Side-chain edits in a minibinder against lumazine synthase

The target is 6,7-dimethyl-8-ribityllumazine synthase from Pseudomonadota: MKENERFVPWGRAPVIALGDVSVAKGEITMTPTRYAFVKANWHSEIVSRALDGFCELIPQAQVDVFNVPGAFEMPLLARDLAASGRYGAVACAALVVDGGIYRHDFVAQSVVDGLMRAGMDTGVPVLSVSLTPHHFQETEHHMAIYRDHFVTKGREAAQAALMIGKTRAALAA

The starting design is a 71-residue minibinder: SLSDREKLRLYMADYHKGMAYMNLAEENGNDKGLKKIGEEYLKKFGDNLDKMEAKLGKKETIDMMASILLI

The binder's three helices meet a target surface with nonpolar side chains, including Trp42, Phe72, Pro75, Phe106 and Val107, and charged ones, including Glu73, Arg79, Arg103, Asp105, Asp113 and Arg117. All structures and binding changes here are computed, not measured in the lab.

Our first candidate is L69I. Binder Leu69, in helix 3, rests against the target's Phe72, Pro75, Ser110 and Val111. Does L69I leave binding intact?

Prediction: No, it severely impairs modelled binding, and we keep the starting design. The binder cannot be placed reliably, so there are no new contacts to read. Perhaps isoleucine, which branches close to the backbone, fits this stretch of helix poorly.

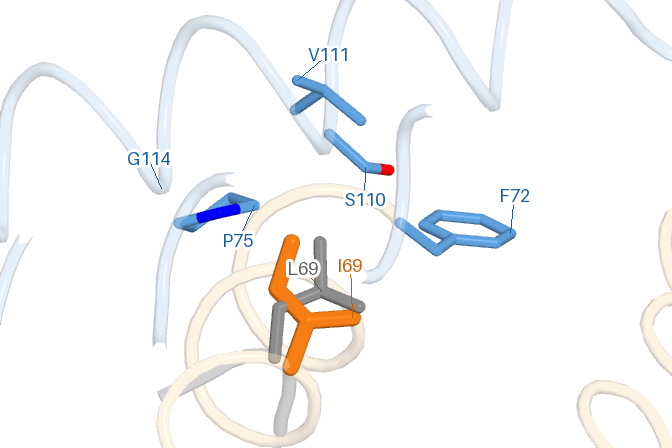
L69I is shown with the old side chain in gray, the new one in orange, and target residues including Phe72, Pro75, Ser110 and Val111 in blue. In every panel, a dashed line is a polar contact in that particular model; the text counts only contacts that most of the models share.

Next door, binder Leu70 lies against target Pro75, Arg79 and Arg117, and its backbone hydrogen-bonds to Arg79. Suppose we drop L70Q from the panel. Would we miss a better binder?

Prediction: No, drop it; predicted binding declines steeply. No trustworthy bound arrangement emerges. A polar amide is probably a poor substitute for leucine against a proline ring and the hydrocarbon stems of arginines.

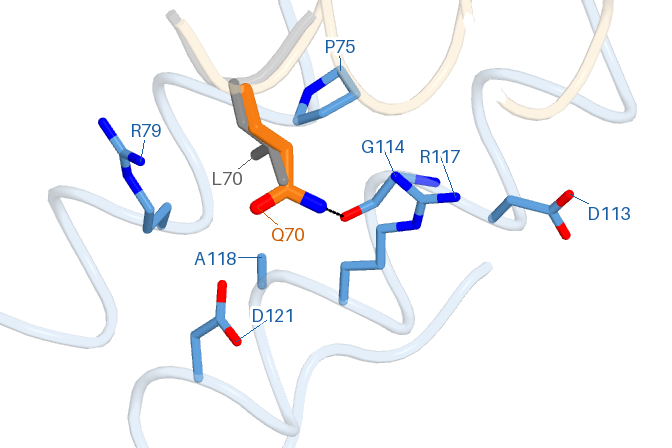
L70Q is shown among target residues including Pro75, Arg79 and Arg117.

Return to binder Leu69, against target Phe72, Pro75, Ser110 and Val111. True or false: relative to the starting design, L69S would favor binding.

Prediction: False; computed binding is about the same, and leucine stays. Serine reaches only Phe72 and Pro75. Elsewhere, binder Asp63 loses its salt bridge to target Arg117, while helix 1 gains contacts with target Pro69 and Ala71, which may compensate. Since a small polar residue is tolerated, isoleucine's problem is more likely its shape.

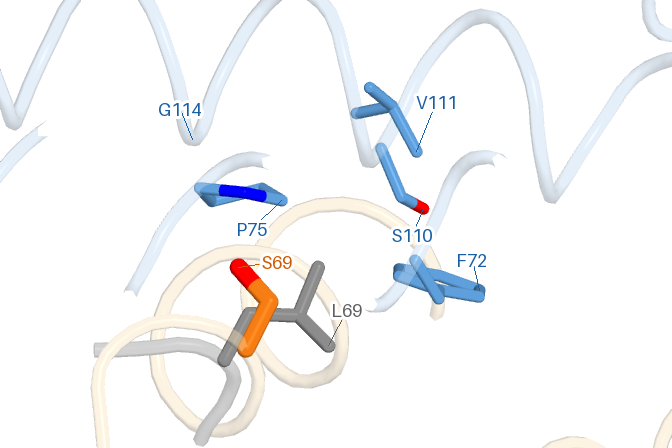
L69S is shown with target Phe72, Pro75, Ser110 and Val111.

In helix 2, binder Leu49 touches target Arg103 and Phe106. In your opinion, does L49I push affinity up or down?

Prediction: Up, as modelled, and L49I is carried forward. Isoleucine touches the same residues, so the contacts do not explain the gain.

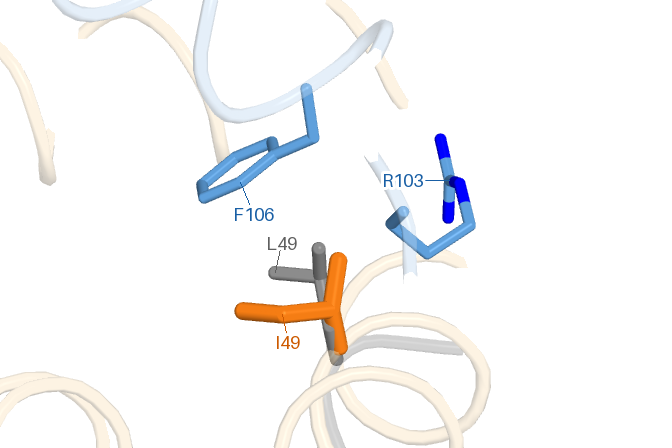
L49I is shown beside target Arg103 and Phe106.

Binder Ala66, in helix 3, sits against target Asp113 and Arg117. Does A66R make the association less stable?

Prediction: Yes, it is expected to be far less stable, so alanine stays. The arginine still touches Asp113 but brings its positive charge close to Arg117. Repulsion, along with added bulk where a methyl group fits, is the likely cause.

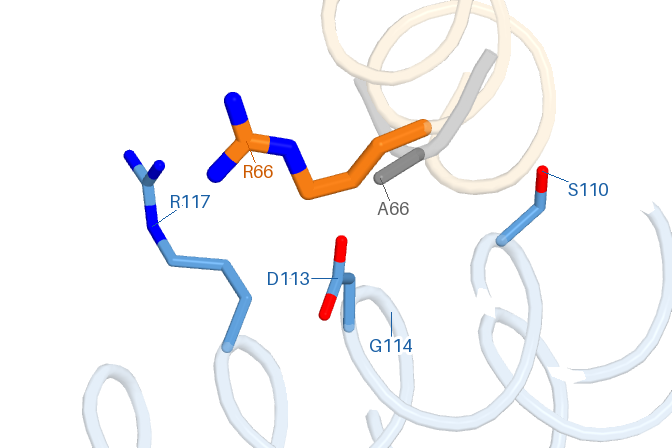
A66R is shown with target Ser110, Asp113, Gly114 and Arg117.

In helix 1, binder His16 leans on target Glu73 and hydrogen-bonds to it. Can you tell me whether the H16R candidate binds less or more avidly than the best design so far?

Prediction: More avidly, by computation, and H16R joins L49I. Arginine keeps the contact with Glu73 and forms a salt bridge to it. Histidine is mostly uncharged at neutral pH, so a dependable positive charge plausibly suits this carboxylate better.

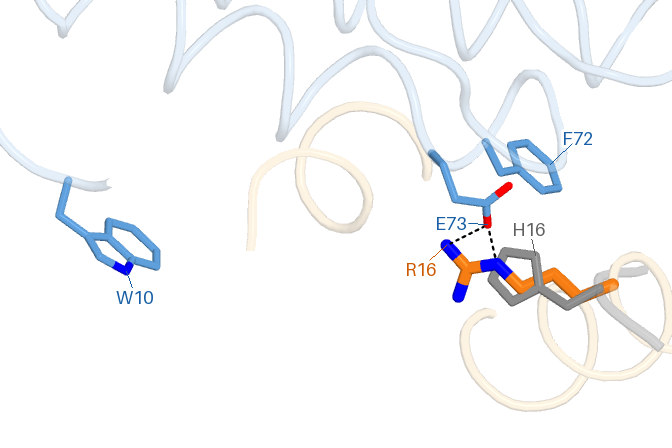
H16R is shown with target Trp10, Phe72 and Glu73.

The binder's C-terminal residue, Ile71, lies beyond helix 3 and only grazes target Leu76. Does I71S leave binding intact?

Prediction: Yes, and it improves predicted binding, so I71S is carried forward too. Serine makes equally little contact, which offers no direct explanation. Elsewhere, binder Arg16 gains target Phe72, binder Glu53 gains target Phe106, and binder Phe45 trades Phe106 for target Tyr102. A polar end may let the binder settle a little differently.

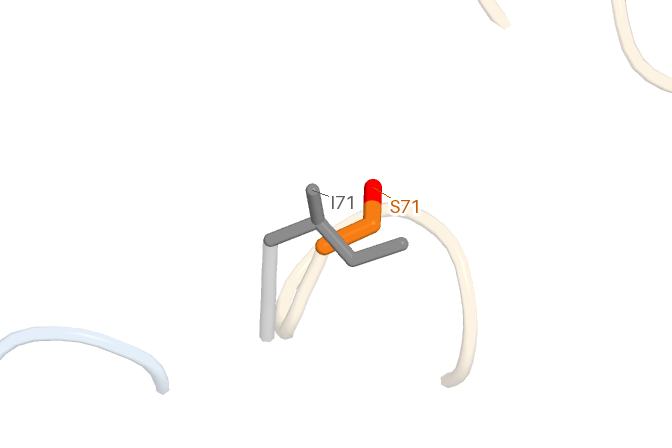
I71S is shown with no target residue close enough to draw.

Binder Arg16 now touches target Phe72, hydrogen-bonds to its backbone and pairs with target Glu73. If we drop the reversal R16H from the panel, do we miss a better binder?

Prediction: No; modelled binding declines, and arginine stays. Histidine touches Phe72 and hydrogen-bonds to Glu73, but the salt bridge and the backbone bond are gone. The comparison agrees in both directions, which supports the idea that the charge pair matters.

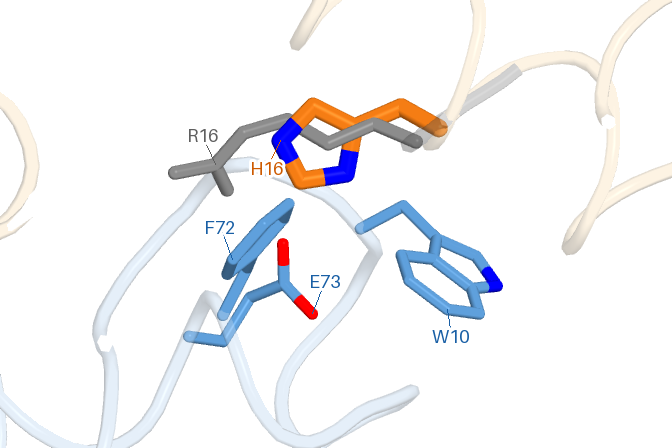
R16H is shown with target Trp10, Phe72 and Glu73.

In helix 3, binder Leu70 now nestles among target Pro75, Arg79, Gly114 and Arg117, with its backbone bonded to Arg79. True or false: relative to the best design so far, L70W would favor binding.

Prediction: False; it is predicted to disfavor binding, and leucine stays. Tryptophan reaches target Ala118 and Asp121 but gives up Pro75, Gly114 and the backbone bond. Binder Asp63 also loses its links to Arg117. The large ring seems unable to sit where leucine does.

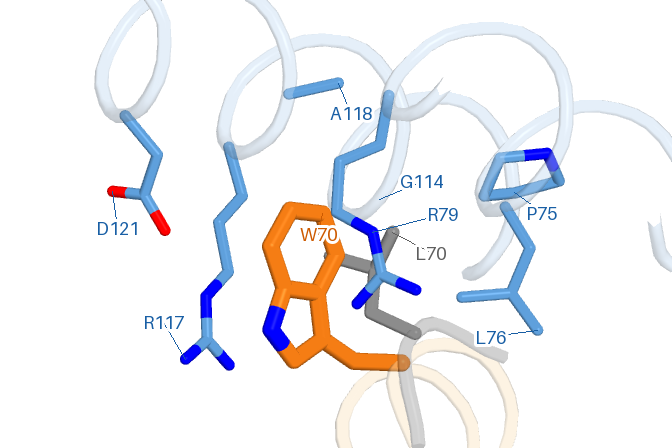
L70W is shown among target residues including Pro75, Arg79, Arg117, Ala118 and Asp121.

Back in helix 2, binder Ile49 rests on target Arg103 and Phe106. Which way do you think I49P moves affinity?

Prediction: Down, as computed, so isoleucine stays. Proline keeps Phe106 but loses Arg103. It also lacks the amide hydrogen that a helix uses for bonding, so it may distort helix 2.

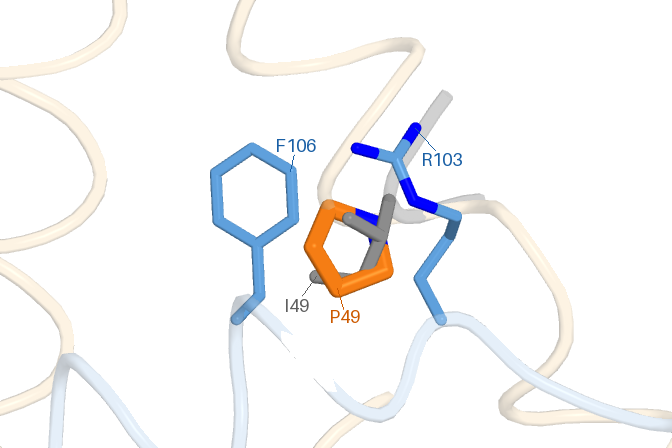
I49P is shown beside target Arg103 and Phe106.

Binder Asp47, also in helix 2, has no lasting contact with the target. Does D47E make the association less stable?

Prediction: No, predicted stability is about the same, and the edit is not kept. Glutamate finds no steady partner either. Lengthening a side chain off the interface while preserving its charge presumably changes little.

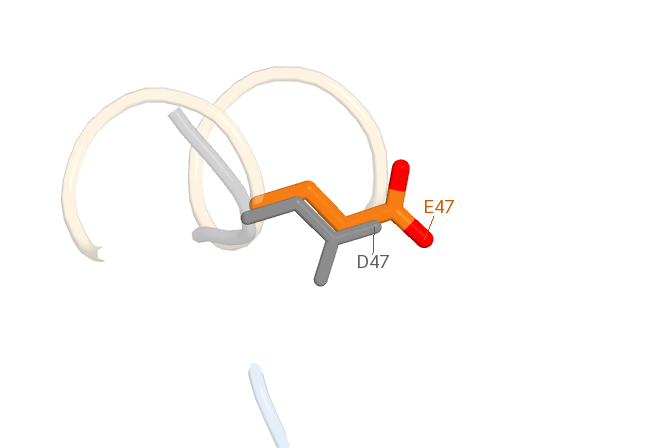
D47E is shown with no target residue near enough to draw.

Further along helix 2, binder Glu53 forms a salt bridge with target Arg103 and touches target Phe106. Would you say the E53L candidate binds less or more avidly than the best design so far?

Prediction: Less avidly, as modelled, and glutamate stays. Leucine keeps the Phe106 contact but cannot pair with Arg103. Binder Ile49 and Thr61 also lose Phe106, and binder Lys58 loses its salt bridge to target Asp105. The charge pair probably helps hold this whole region in place.

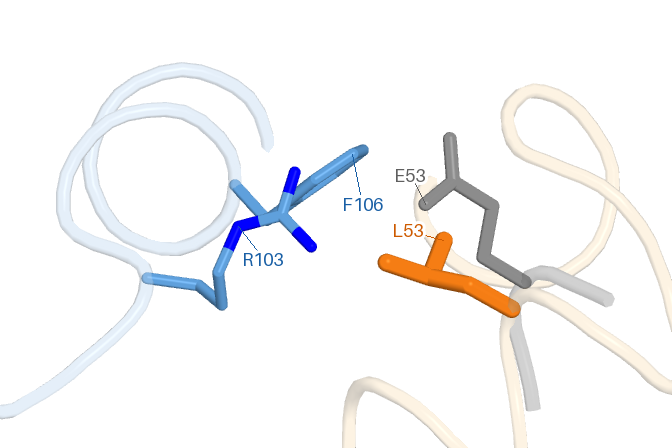
E53L is shown beside target Arg103 and Phe106.

Binder Gly46, in helix 2, just brushes the target loop of Ile101, Tyr102 and Arg103. Does G46A leave binding intact?

Prediction: Yes, computed binding is essentially untouched, and glycine stays. The added methyl group meets Tyr102 and Arg103, while binder Phe45 loses Tyr102. The gain and loss may cancel.

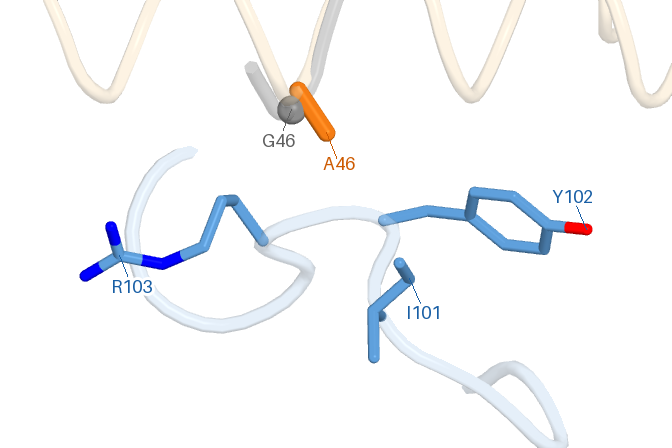
G46A is shown with target Ile101, Tyr102 and Arg103.

Consider binder Ile49 again, against target Arg103 and Phe106. Would leaving the reversal I49L off the panel mean missing a better binder?

Prediction: No, it is expected to bind about the same, and isoleucine stays. Leucine touches the same partners. Isoleucine's earlier advantage does not reappear with Arg16 and Ser71 in the binder, so it may depend on context or be less firm than it first looks.

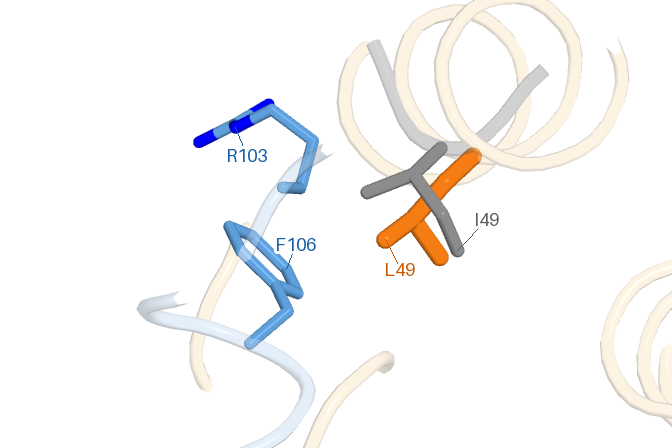
I49L is shown beside target Arg103 and Phe106.

Binder Lys43, in helix 2, makes only glancing contact with target Tyr102. True or false: relative to the best design so far, K43L would favor binding.

Prediction: False; modelled binding is essentially unaffected, and lysine stays. Leucine makes no steady target contact, and binder Phe45 loses Tyr102. A hydrophobic side chain presumably adds little with no target surface to cover.

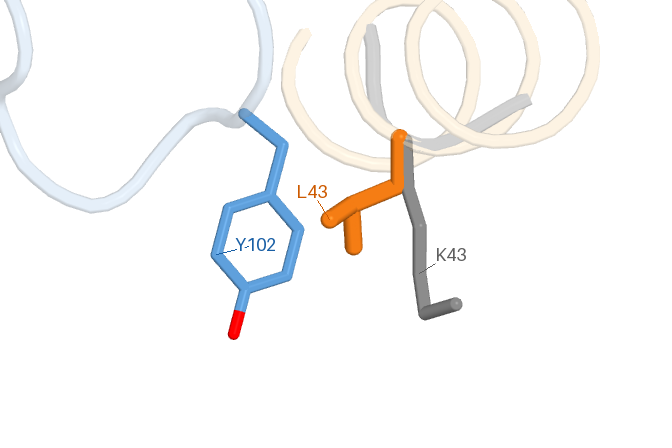
K43L is shown near target Tyr102.

In helix 1, binder Tyr15 lies against target Phe72 and Val107. I'd welcome your opinion: does Y15R push affinity up or down?

Prediction: Neither, it seems from the computation, and tyrosine stays. Arginine touches the same residues. Its long hydrocarbon stem may stand in for the ring.

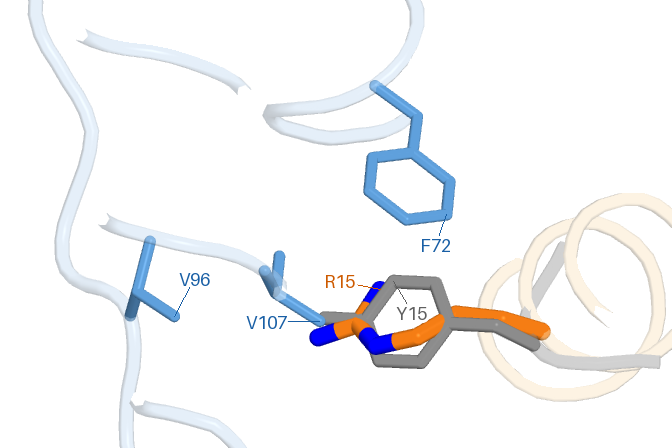
Y15R is shown with target Phe72, Val96 and Val107.

The best design overall carries H16R, L49I and I71S. It has a confidently modelled interface and is predicted to bind far better than the start.

Its sequence is: SLSDREKLRLYMADYRKGMAYMNLAEENGNDKGLKKIGEEYLKKFGDNIDKMEAKLGKKETIDMMASILLS

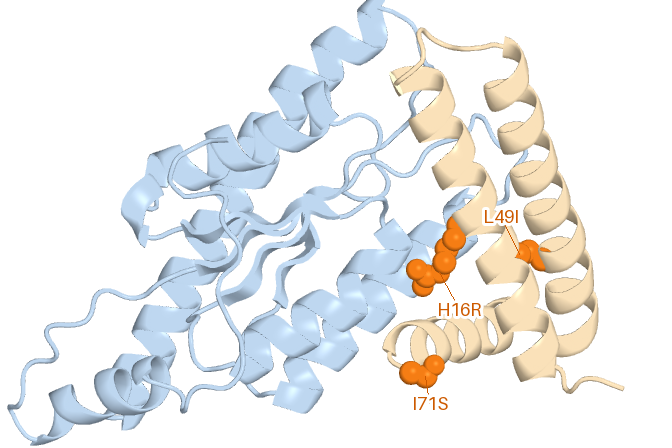
The whole final complex is shown with the target in pale blue, the binder in pale orange, and the side chains that differ from the start as orange spheres.

So what does this target want? The predictions favor nonpolar cover for its Phe72, Phe106 and Val107, supplied by binder Met12, Tyr15, Phe45, Ile49, Ile62, Met65 and Leu69, with binder Met19 and Met22 on target Trp42. Most of these are inferred from contacts alone. Among those tested, position 49 takes isoleucine or leucine, position 15 tyrosine or arginine, and position 69 leucine or serine. Binder position 70 favors leucine beside target Pro75, and position 66 favors small alanine over arginine.

Around that packing, the predictions favor matched charges: arginine at binder position 16 for target Glu73, and glutamate at 53 for target Arg103. Binder Asp50, Lys58 and Asp63 add modelled salt bridges to target Arg103, Asp105 and Arg117, respectively. Serine is preferred to isoleucine at the binder's end, while the edits tried at 43, 46 and 47 make little difference.

The predictions argue most strongly against isoleucine at binder position 69, glutamine at 70 and arginine at 66. They also disfavor tryptophan at 70, proline at 49, and giving up the charge at 16 or 53.